Reshaping a minibinder for a lectin-like protein from Polypteridae

The target is a lectin-like protein from Polypteridae, or possibly one domain of it.

Target sequence: MWRRSGAALLLLLSVQVQAQAGMDDCPNDWEQFNNFCYKFVKNAMTWIDAEVFCMEQRGRGSHLVSVHSDEENAFLTNFIKKKDGGATLSWMGGTDCYKEGTWLWNDGTSWNYVKWNLGEPNNFLIENCVLINYMVPGGWNDMSCNNKNSFVCKASRVL

Starting binder sequence: SEEDREKLERQLAKYRRDARMAAELIEEAKKEGASEVDLRNLENMLVDAQFQAEATEKKIEKISQ

Structure prediction before any mutation:
């Protein structure tokens, strides 16, 4: 015969409460992947207008999407396809406008992953922003930040 | 400068390859019954690649004068 200790049950409950206290569910019009929420916006905007739109999302520190792994890139590709019915060219939060050839995520996360198409980035002497779904689903390209495109916002669940 | 010309010439070659690739992808997509959204996206990329190639050619011509 064995019995469960009340201390073990209290420990399990306290761990569960602490984990949930650090995370919020995604809003109804956002989709969850890991510890983040994502929103696809069909309305085409310039990169800066799209970033401002993302930043204005209520209750979230939202920016244009940053991508840090093959798994996140694949999720984003499938998410856009689910939302728009195809591999729609979409702005992400990357730019080299502060220094040509030096890429930054506008949400301040490290530039530690890329999925550039062969021969990208290649724009010379102009400020560029990064897009997903150029030529092939999930492939990245750089374009003038003044082009208007659909886009994806990303927010943390952990605040 | 000669470095600028070489960079622009590589950029031109890349846009010409993109236009060719987009045209091929459009024909494959039609044969496989791709969605109207995917076909429209590829057609827009073809038009953009052609436009960018033409713009790049003009930049090369200007620095050659």
């Amino acid at each position: 015969m064995w019995r469960r200790s009340g201390a073990a049950l209290l420990l399990l409950l306290s761990v569960q409460v602490q984990a949930q206290a650090g995370m919020d569910d995604c809003p109804n019009d956002w989709e969850q992947f890991n510890n983040f929420c994502y929103k696809f916006v069909k309305n085409a905007m310039t990169w800066i207008d799209a970033e401002v739109f993302c930043m204005e999302q209520r209750g979230r520190g939202s920016h244009l999407v940053s991508v840090h792994s093959d798994e996140e890139n694949a999720f984003l590709t499938n998410f856009i396809k689910k939302k728009d019915g195809g591999a729609t060219l979409s702005w992400m939060g990357g730019t080299d406008c502060y220094k040509e050839g030096t890429w930054l995520w506008n949400d301040g996360t490290s530039w530690n992953y890329v999925k550039w198409n062969l021969g990208e980035p290649n724009n010379f002497l102009i400020e560029n922003c990064v897009l997903i779904n150029y030529m092939v689903p999930g492939g990245w390209n750089d374009m003038s930040c003044n082009n208007k495109n659909s886009f994806v916002c990303k927010a943390s669940r952990v605040l | 400068s000669e470095e600028d010309r070489e960079k622009l010439e590589r950029q031109l070659a890349k846009y010409r390859r993109d236009a060719r690739m987009a045209a091929e992808l459009i024909e494959e997509a039609k044969k496989e019954g791709a969605s109207e959204v995917d076909l429209r996206n590829l057609e827009n990329m073809l038009v953009d690649a052609q436009f960018q190639a033409e713009a790049t050619e003009k930049k090369i011509e200007k620095i050659s004068q």

All structures and binding effects described here are computed predictions, not measurements.

Q: Is the K14D variant predicted to bind the target more strongly than the starting design, our first baseline?

A: No, it is predicted to bind more weakly, so the baseline stays. K14, on the binder's first helix, forms a salt bridge with target E120 and packs against target N122. The variant cannot be placed reliably, but charge offers a likely explanation: aspartate puts a negative group where a positive one complemented E120.

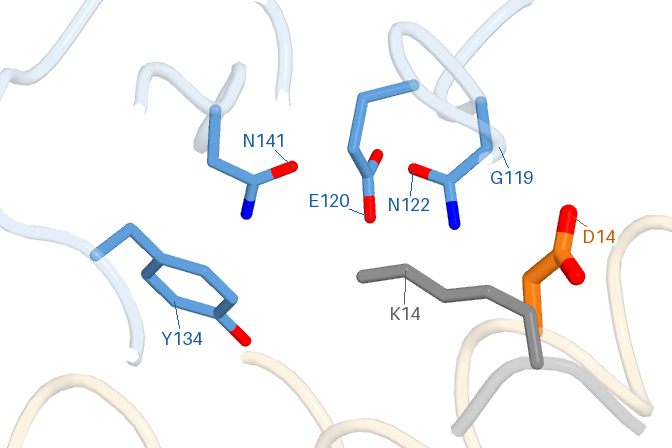
K14D near target E120 and N122, with the old side chain in gray, the new one in orange and target residues in blue. The close-ups each come from a single predicted structure, whose polar contacts are dashed; some don't hold up in repeat predictions, and the text doesn't count them.

Q: What does K59M do to the modelled interaction?

A: Nothing notable; the predicted interaction holds, and K59 stays. Position 59, on the second helix, has no steady target contact as lysine or methionine. Elsewhere, binder Q11 gains a hydrogen bond to the backbone of target F124, with no evident benefit.

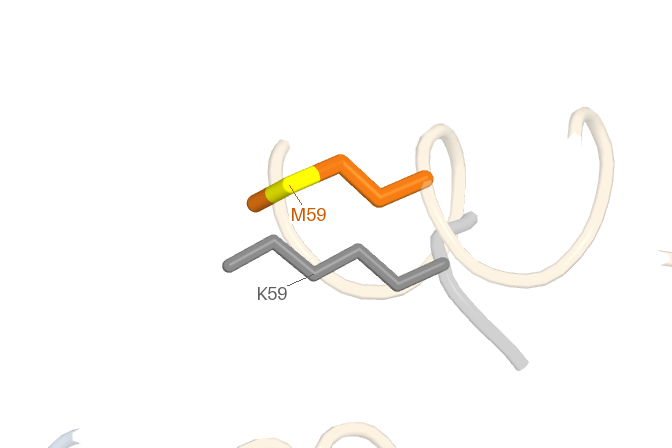
K59M, with no target residue close enough to be drawn.

Q: Should V37G be considered a downgrade from the baseline?

A: Yes, a predicted downgrade, and it is dropped. V37, early in the binder's second helix, rests against target G85 and G86. The variant's binding position is uncertain. Glycine removes the side chain and makes a helix more flexible, and either effect could weaken this end of the interface.

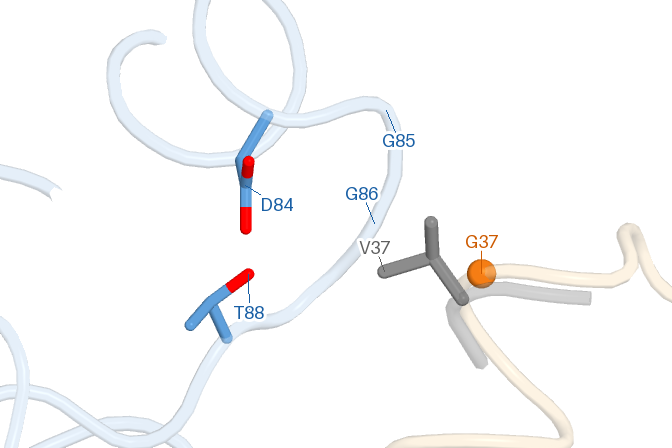
V37G beside target D84, G85, G86 and T88.

Q: Is L8M+V37Y+N41I predicted to bind more strongly?

A: No, weaker binding is predicted, and the baseline stands. In the baseline, L8 grazes target F124, V37 meets the target's glycine pair, and N41 hydrogen bonds to the backbone of target A87. No dependable arrangement emerges for the variant. Tyrosine may crowd the loop, and isoleucine cannot form a side-chain hydrogen bond, but the three effects cannot be separated.

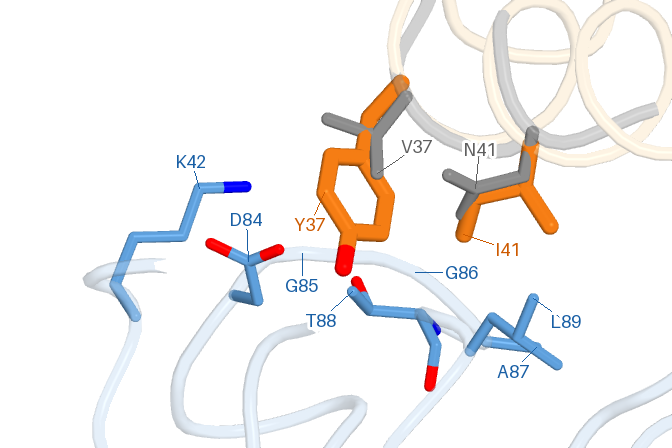
V37Y and N41I near target G85, G86 and A87, with the variant laid onto the earlier design's pose.

Q: What does Y15F+N41S+N44I do to the interaction?

A: It tightens the predicted interaction and becomes the baseline. On the first helix, Y15 only brushed target N123, whereas F15 packs against N123 and I126. On the second, S41 hydrogen bonds to the backbone of target L89 in place of the asparagine's bond to A87, and I44 lightly touches L89 where N44 had no steady contact. Binder Q11 adds packing on target N123 and a hydrogen bond to the F124 backbone, while K14 bonds to N123.

Greasier side chains plausibly suit I126 and L89, and serine keeps a polar link to the backbone. The credit belongs to the set.

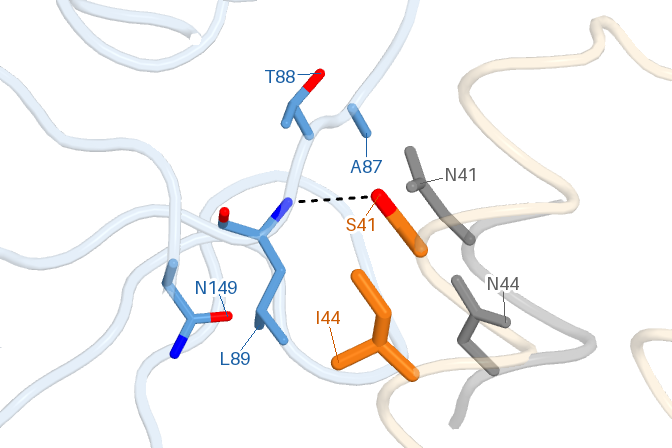
N41S and N44I beside target A87, T88, L89 and N149.

Q: Should Q11N+S41E count as a downgrade?

A: Yes, a large predicted downgrade, and it is discarded. Binder Q11 packs against target N123 and F124 and bonds to the F124 backbone, while S41 bonds to the L89 backbone. The variant finds no convincing fit. Asparagine shortens the reach at 11, and glutamate brings bulk and charge to a close backbone contact at 41. This trial alone cannot say which matters.

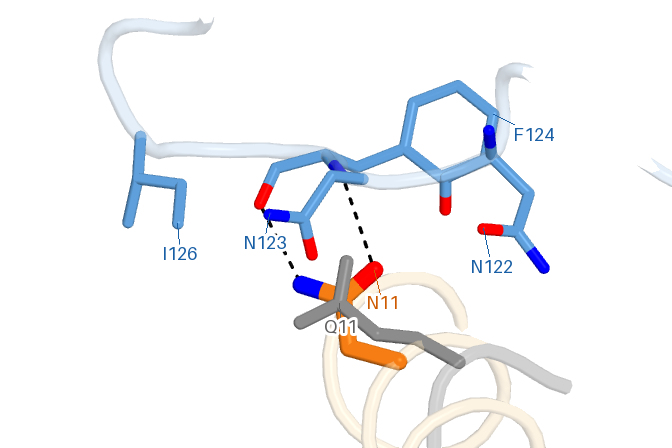
Q11N near target N122, N123, F124 and I126.

Q: Is K7M+D48E predicted to bind more strongly?

A: No, it is expected to bind far more weakly, and neither replacement is kept. Binder K7 lies against target F124. D48, on the second helix, packs on target M143 and hydrogen bonds to N147. Glutamate keeps the charge but adds a carbon, which could misalign that bond. With the variant's placement unresolved, K7M may equally be responsible.

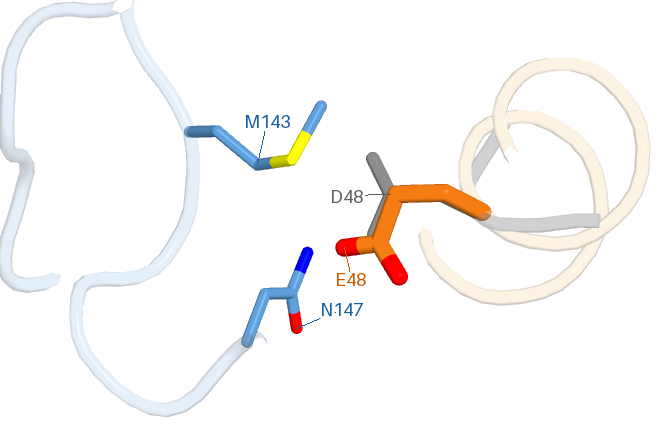
D48E near target M143 and N147, with the variant laid onto the earlier design's pose.

Q: How does K7V+F15H+R40D affect the interaction?

A: It greatly loosens the predicted interaction, leaving the baseline unchanged. Binder K7 and F15 cover target F124, N123 and I126, and shorter valine and more polar histidine may do so less well. Binder R40 sits near the like-charged target K42, so aspartate might seem helpful there. Any such benefit is invisible in a variant that cannot be positioned with confidence.

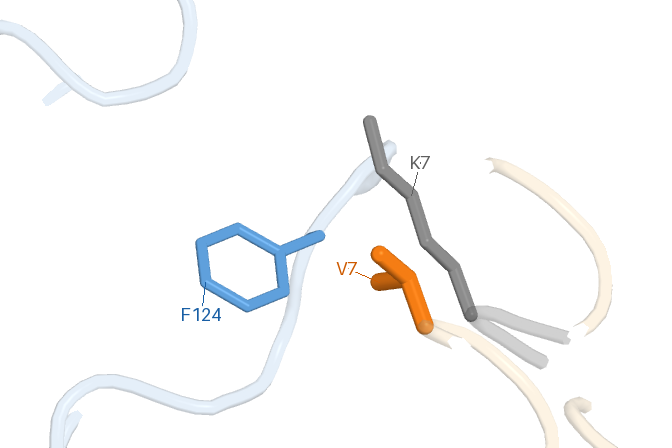
K7V beside target F124.

Q: Is L8V+D18Q a downgrade from the baseline?

A: Yes, a steep predicted downgrade, so it is set aside. Binder L8 now packs on target F124, which valine may struggle to reach. Binder D18 sits close to the negative target E120, but also hydrogen bonds to Y134 and packs against Y134 and M135. Glutamine would remove the charge conflict, yet the pair yields no trustworthy complex.

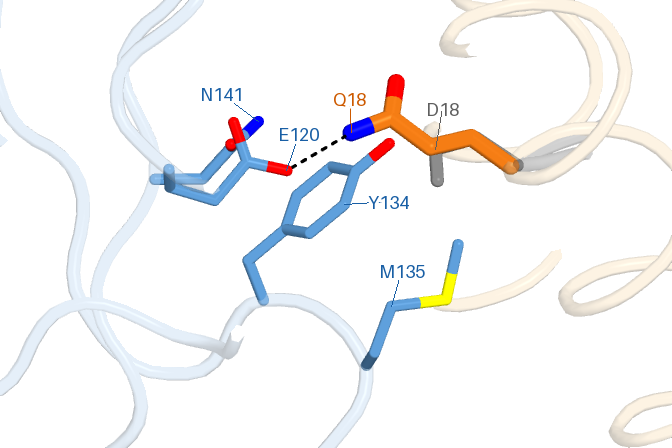
D18Q among target E120, Y134, M135 and N141.

Q: Is K14H+F15W+D48P predicted to bind more strongly?

A: No, much weaker binding is predicted, and the baseline remains. The variant has no well-defined placement, and each replacement could contribute. Histidine is short and mostly neutral, a poor substitute for K14's salt bridge with target E120 and hydrogen bond to N123. Tryptophan may overfill F15's spot against target I126. Proline cannot reproduce D48's bond to target N147 and tends to disrupt the middle of a helix.

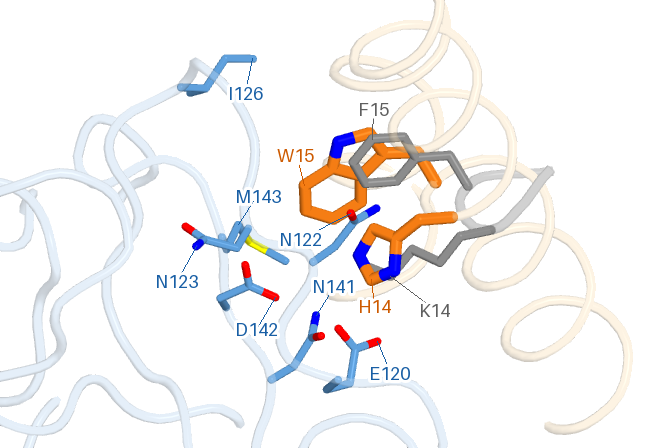
K14H and F15W near target E120, N122, N123 and I126.

Q: What does F15L+D18L do to the interaction?

A: It loosens the predicted interaction sharply and is not kept. Leucine at 15 gives up the flat ring lying against target N123 and I126. Leucine at 18 could suit target M135, but puts a nonpolar group beside E120 and the Y134 hydroxyl. These remain possibilities, since the variant's contacts cannot be read reliably.

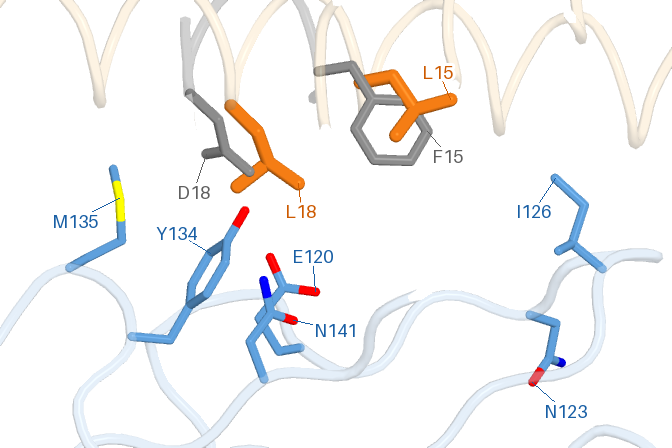
F15L and D18L near target E120, N123, I126, Y134 and M135.

Q: Should D18E+R40F be considered a downgrade?

A: Yes, a major predicted downgrade, and again the baseline stays. Glutamate at 18 retains the negative charge near target E120 on a longer side chain. Phenylalanine at 40 removes the like-charge pairing with target K42 but adds a greasy ring in polar surroundings. How the variant would sit is unclear. Three different replacements of D18 have now fared badly, though never alone.

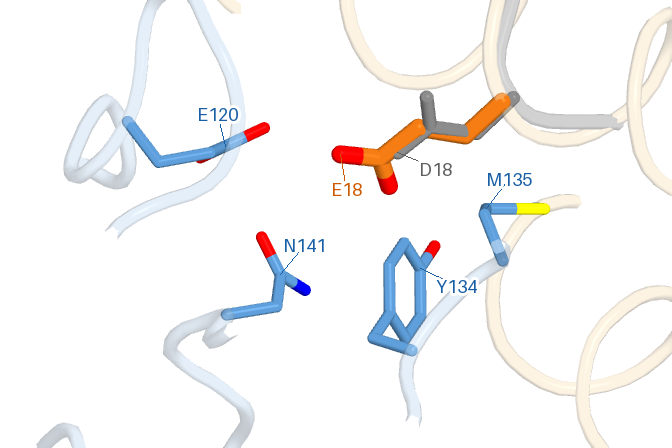
D18E near target E120, Y134 and M135, with the variant laid onto the earlier design's pose.

Q: Is A22L+V37P predicted to bind more strongly?

A: Yes, stronger binding is predicted, and this becomes the baseline. Position 22, on the first helix, still packs on target M135, now with a larger hydrophobic side chain. V37 had been touching target D84, G85, G86 and T88, whereas P37 touches only D84. Binder R40 gains a salt bridge with D84 and S35 a hydrogen bond to the G85 backbone, while D18 loses its bond and packing with target Y134.

Proline is often comfortable in a helix's first turn, and may settle this end into a better position. Leucine's fuller cover of M135 could matter just as much.

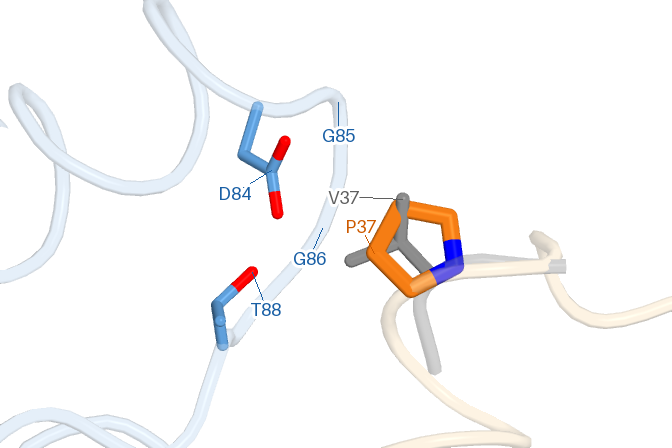
V37P beside target D84, G85, G86 and T88.

Q: How does K7N+L25V+D38E affect the interaction?

A: It loosens the predicted interaction greatly, so none of these carries forward. Binder K7 and L25 pack on target F124 and M135 respectively, and both replacements are shorter. Binder D38 lies against target G86 and hydrogen bonds to the A87 backbone, a fit that the longer glutamate might spoil. No credible complex is available to distinguish these explanations.

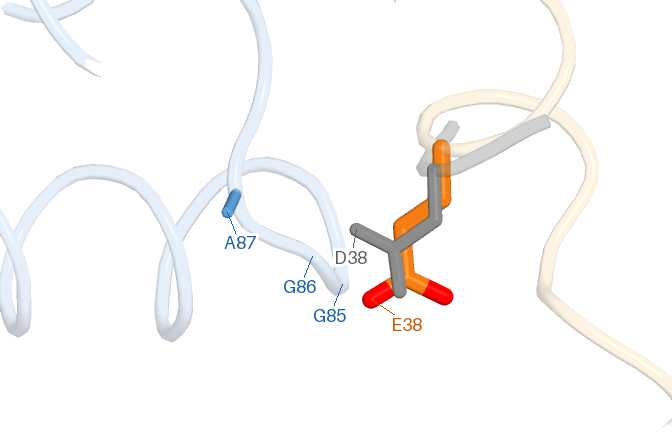
D38E near target G85, G86 and A87.

Q: Is S35P a downgrade from the baseline?

A: No, a predicted upgrade, and it becomes the new baseline. S35, in the loop between the binder's helices, hydrogen bonds to the backbone of target G85. Proline gives up that bond and only skims G85 and G86, while binder P37 gains packing on G86. The contacts do not fully explain the gain; proline may stiffen the loop in a useful shape.

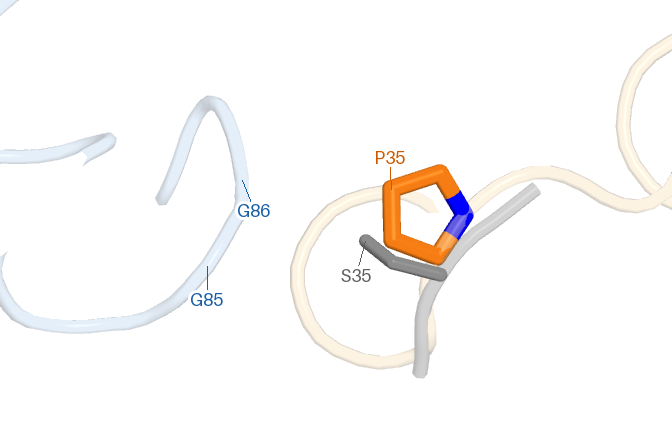
S35P beside target G85 and G86.

Q: Is Q11M+P37V predicted to bind more strongly?

A: No, far weaker binding is predicted, and the baseline stays. M11 packs on target F124 and L125 but lacks glutamine's hydrogen bond to the F124 backbone. V37 touches target G85 in addition to the proline's partners, D84 and G86. Elsewhere, binder R40 loses its salt bridge with D84, and binder D4 and F15 lose their packing on target F124 and I126. The new local contacts apparently fail to offset losses at both ends of the interface.

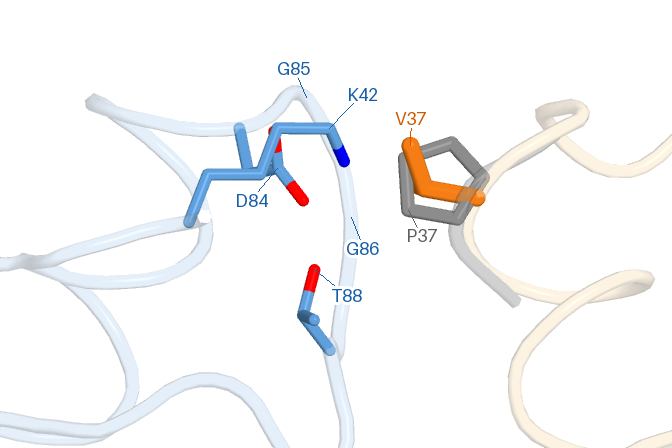
P37V near target K42, D84, G85, G86 and T88.

Q: What does M21R+L42Y do to the interaction?

A: It tightens the predicted interaction, and the pair joins the baseline. R21 packs on target M135 as the methionine did, presumably using the hydrocarbon part of its side chain. On the binder's second helix, L42 had no steady target contact, but Y42 reaches M135 too. Enclosing this methionine more fully is a plausible reason for the gain, although neither replacement is tested alone.

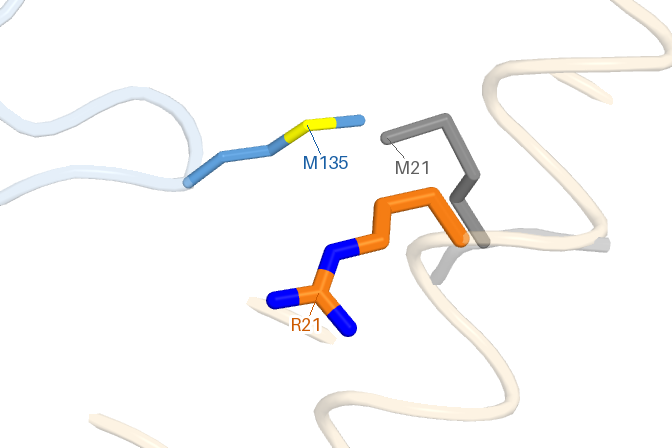
M21R beside target M135.

Q: Should Q11N be considered a downgrade?

A: No, it is predicted to be essentially a lateral move, and Q11 stays. N11 still packs on target F124 but loses the backbone hydrogen bond, so that bond appears dispensable here. This points toward S41E as the problem in Q11N+S41E, though the baseline has changed since. It also cautions against blaming the Q11M+P37V result on that bond alone.

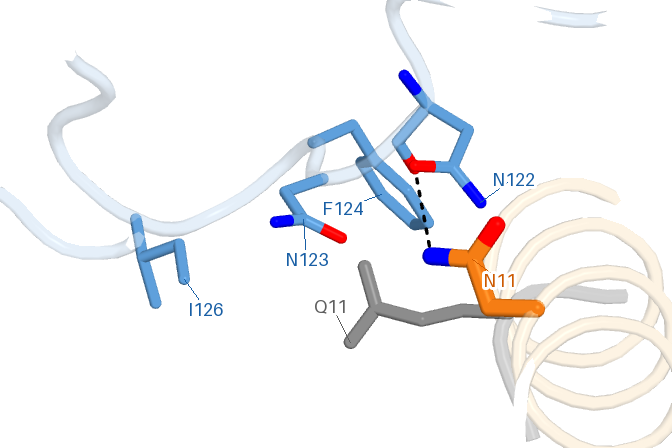
Q11N beside target N123, F124 and I126.

The best design overall carries Y15F+M21R+A22L+S35P+V37P+N41S+L42Y+N44I. It is predicted to bind far better than the starting design, with a confidently modelled interface.

Final binder sequence: SEEDREKLERQLAKFRRDARRLAELIEEAKKEGAPEPDLRSYEIMLVDAQFQAEATEKKIEKISQ

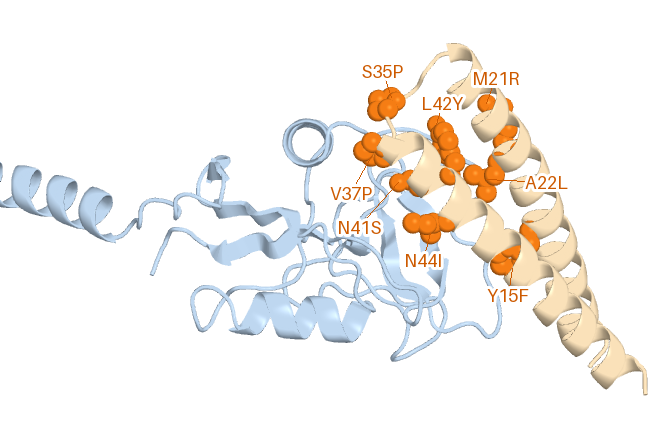
The final complex, with the target in pale blue, the binder in pale orange and side chains that differ from the start as orange spheres.

The predictions favor a binder that covers the target's hydrophobic loop residues with well-sized side chains. Target M135 is surrounded by binder D18, R21, L22, L25, Y42 and M45, mostly side chains with ample nonpolar surface. Target F124 is covered by D4, K7, L8 and Q11, and I126 by the ring of F15. Target L89 is met by a small polar residue, S41, alongside hydrophobic I44 and M45.

The favored polar contacts are a positive side chain at binder position 14 for target E120, arginine at 40 for target D84, and short aspartates at 38 and 48 for the target's A87 backbone and N147. Near the target's glycine pair, the predictions favor proline at 35 and, with less direct evidence, at 37.

The clearest things to avoid, each tested alone, are aspartate at 14 and glycine at 37. Evidence from combined replacements also argues against shortening the side chains at 7, 8 and 25, exchanging F15 for histidine, leucine or tryptophan, and placing glutamate at 38, 41 or 48. Finally, nearby like charges need not be removed: every variant that replaces D18 or R40 is predicted to bind far more weakly, and both remain in the best design.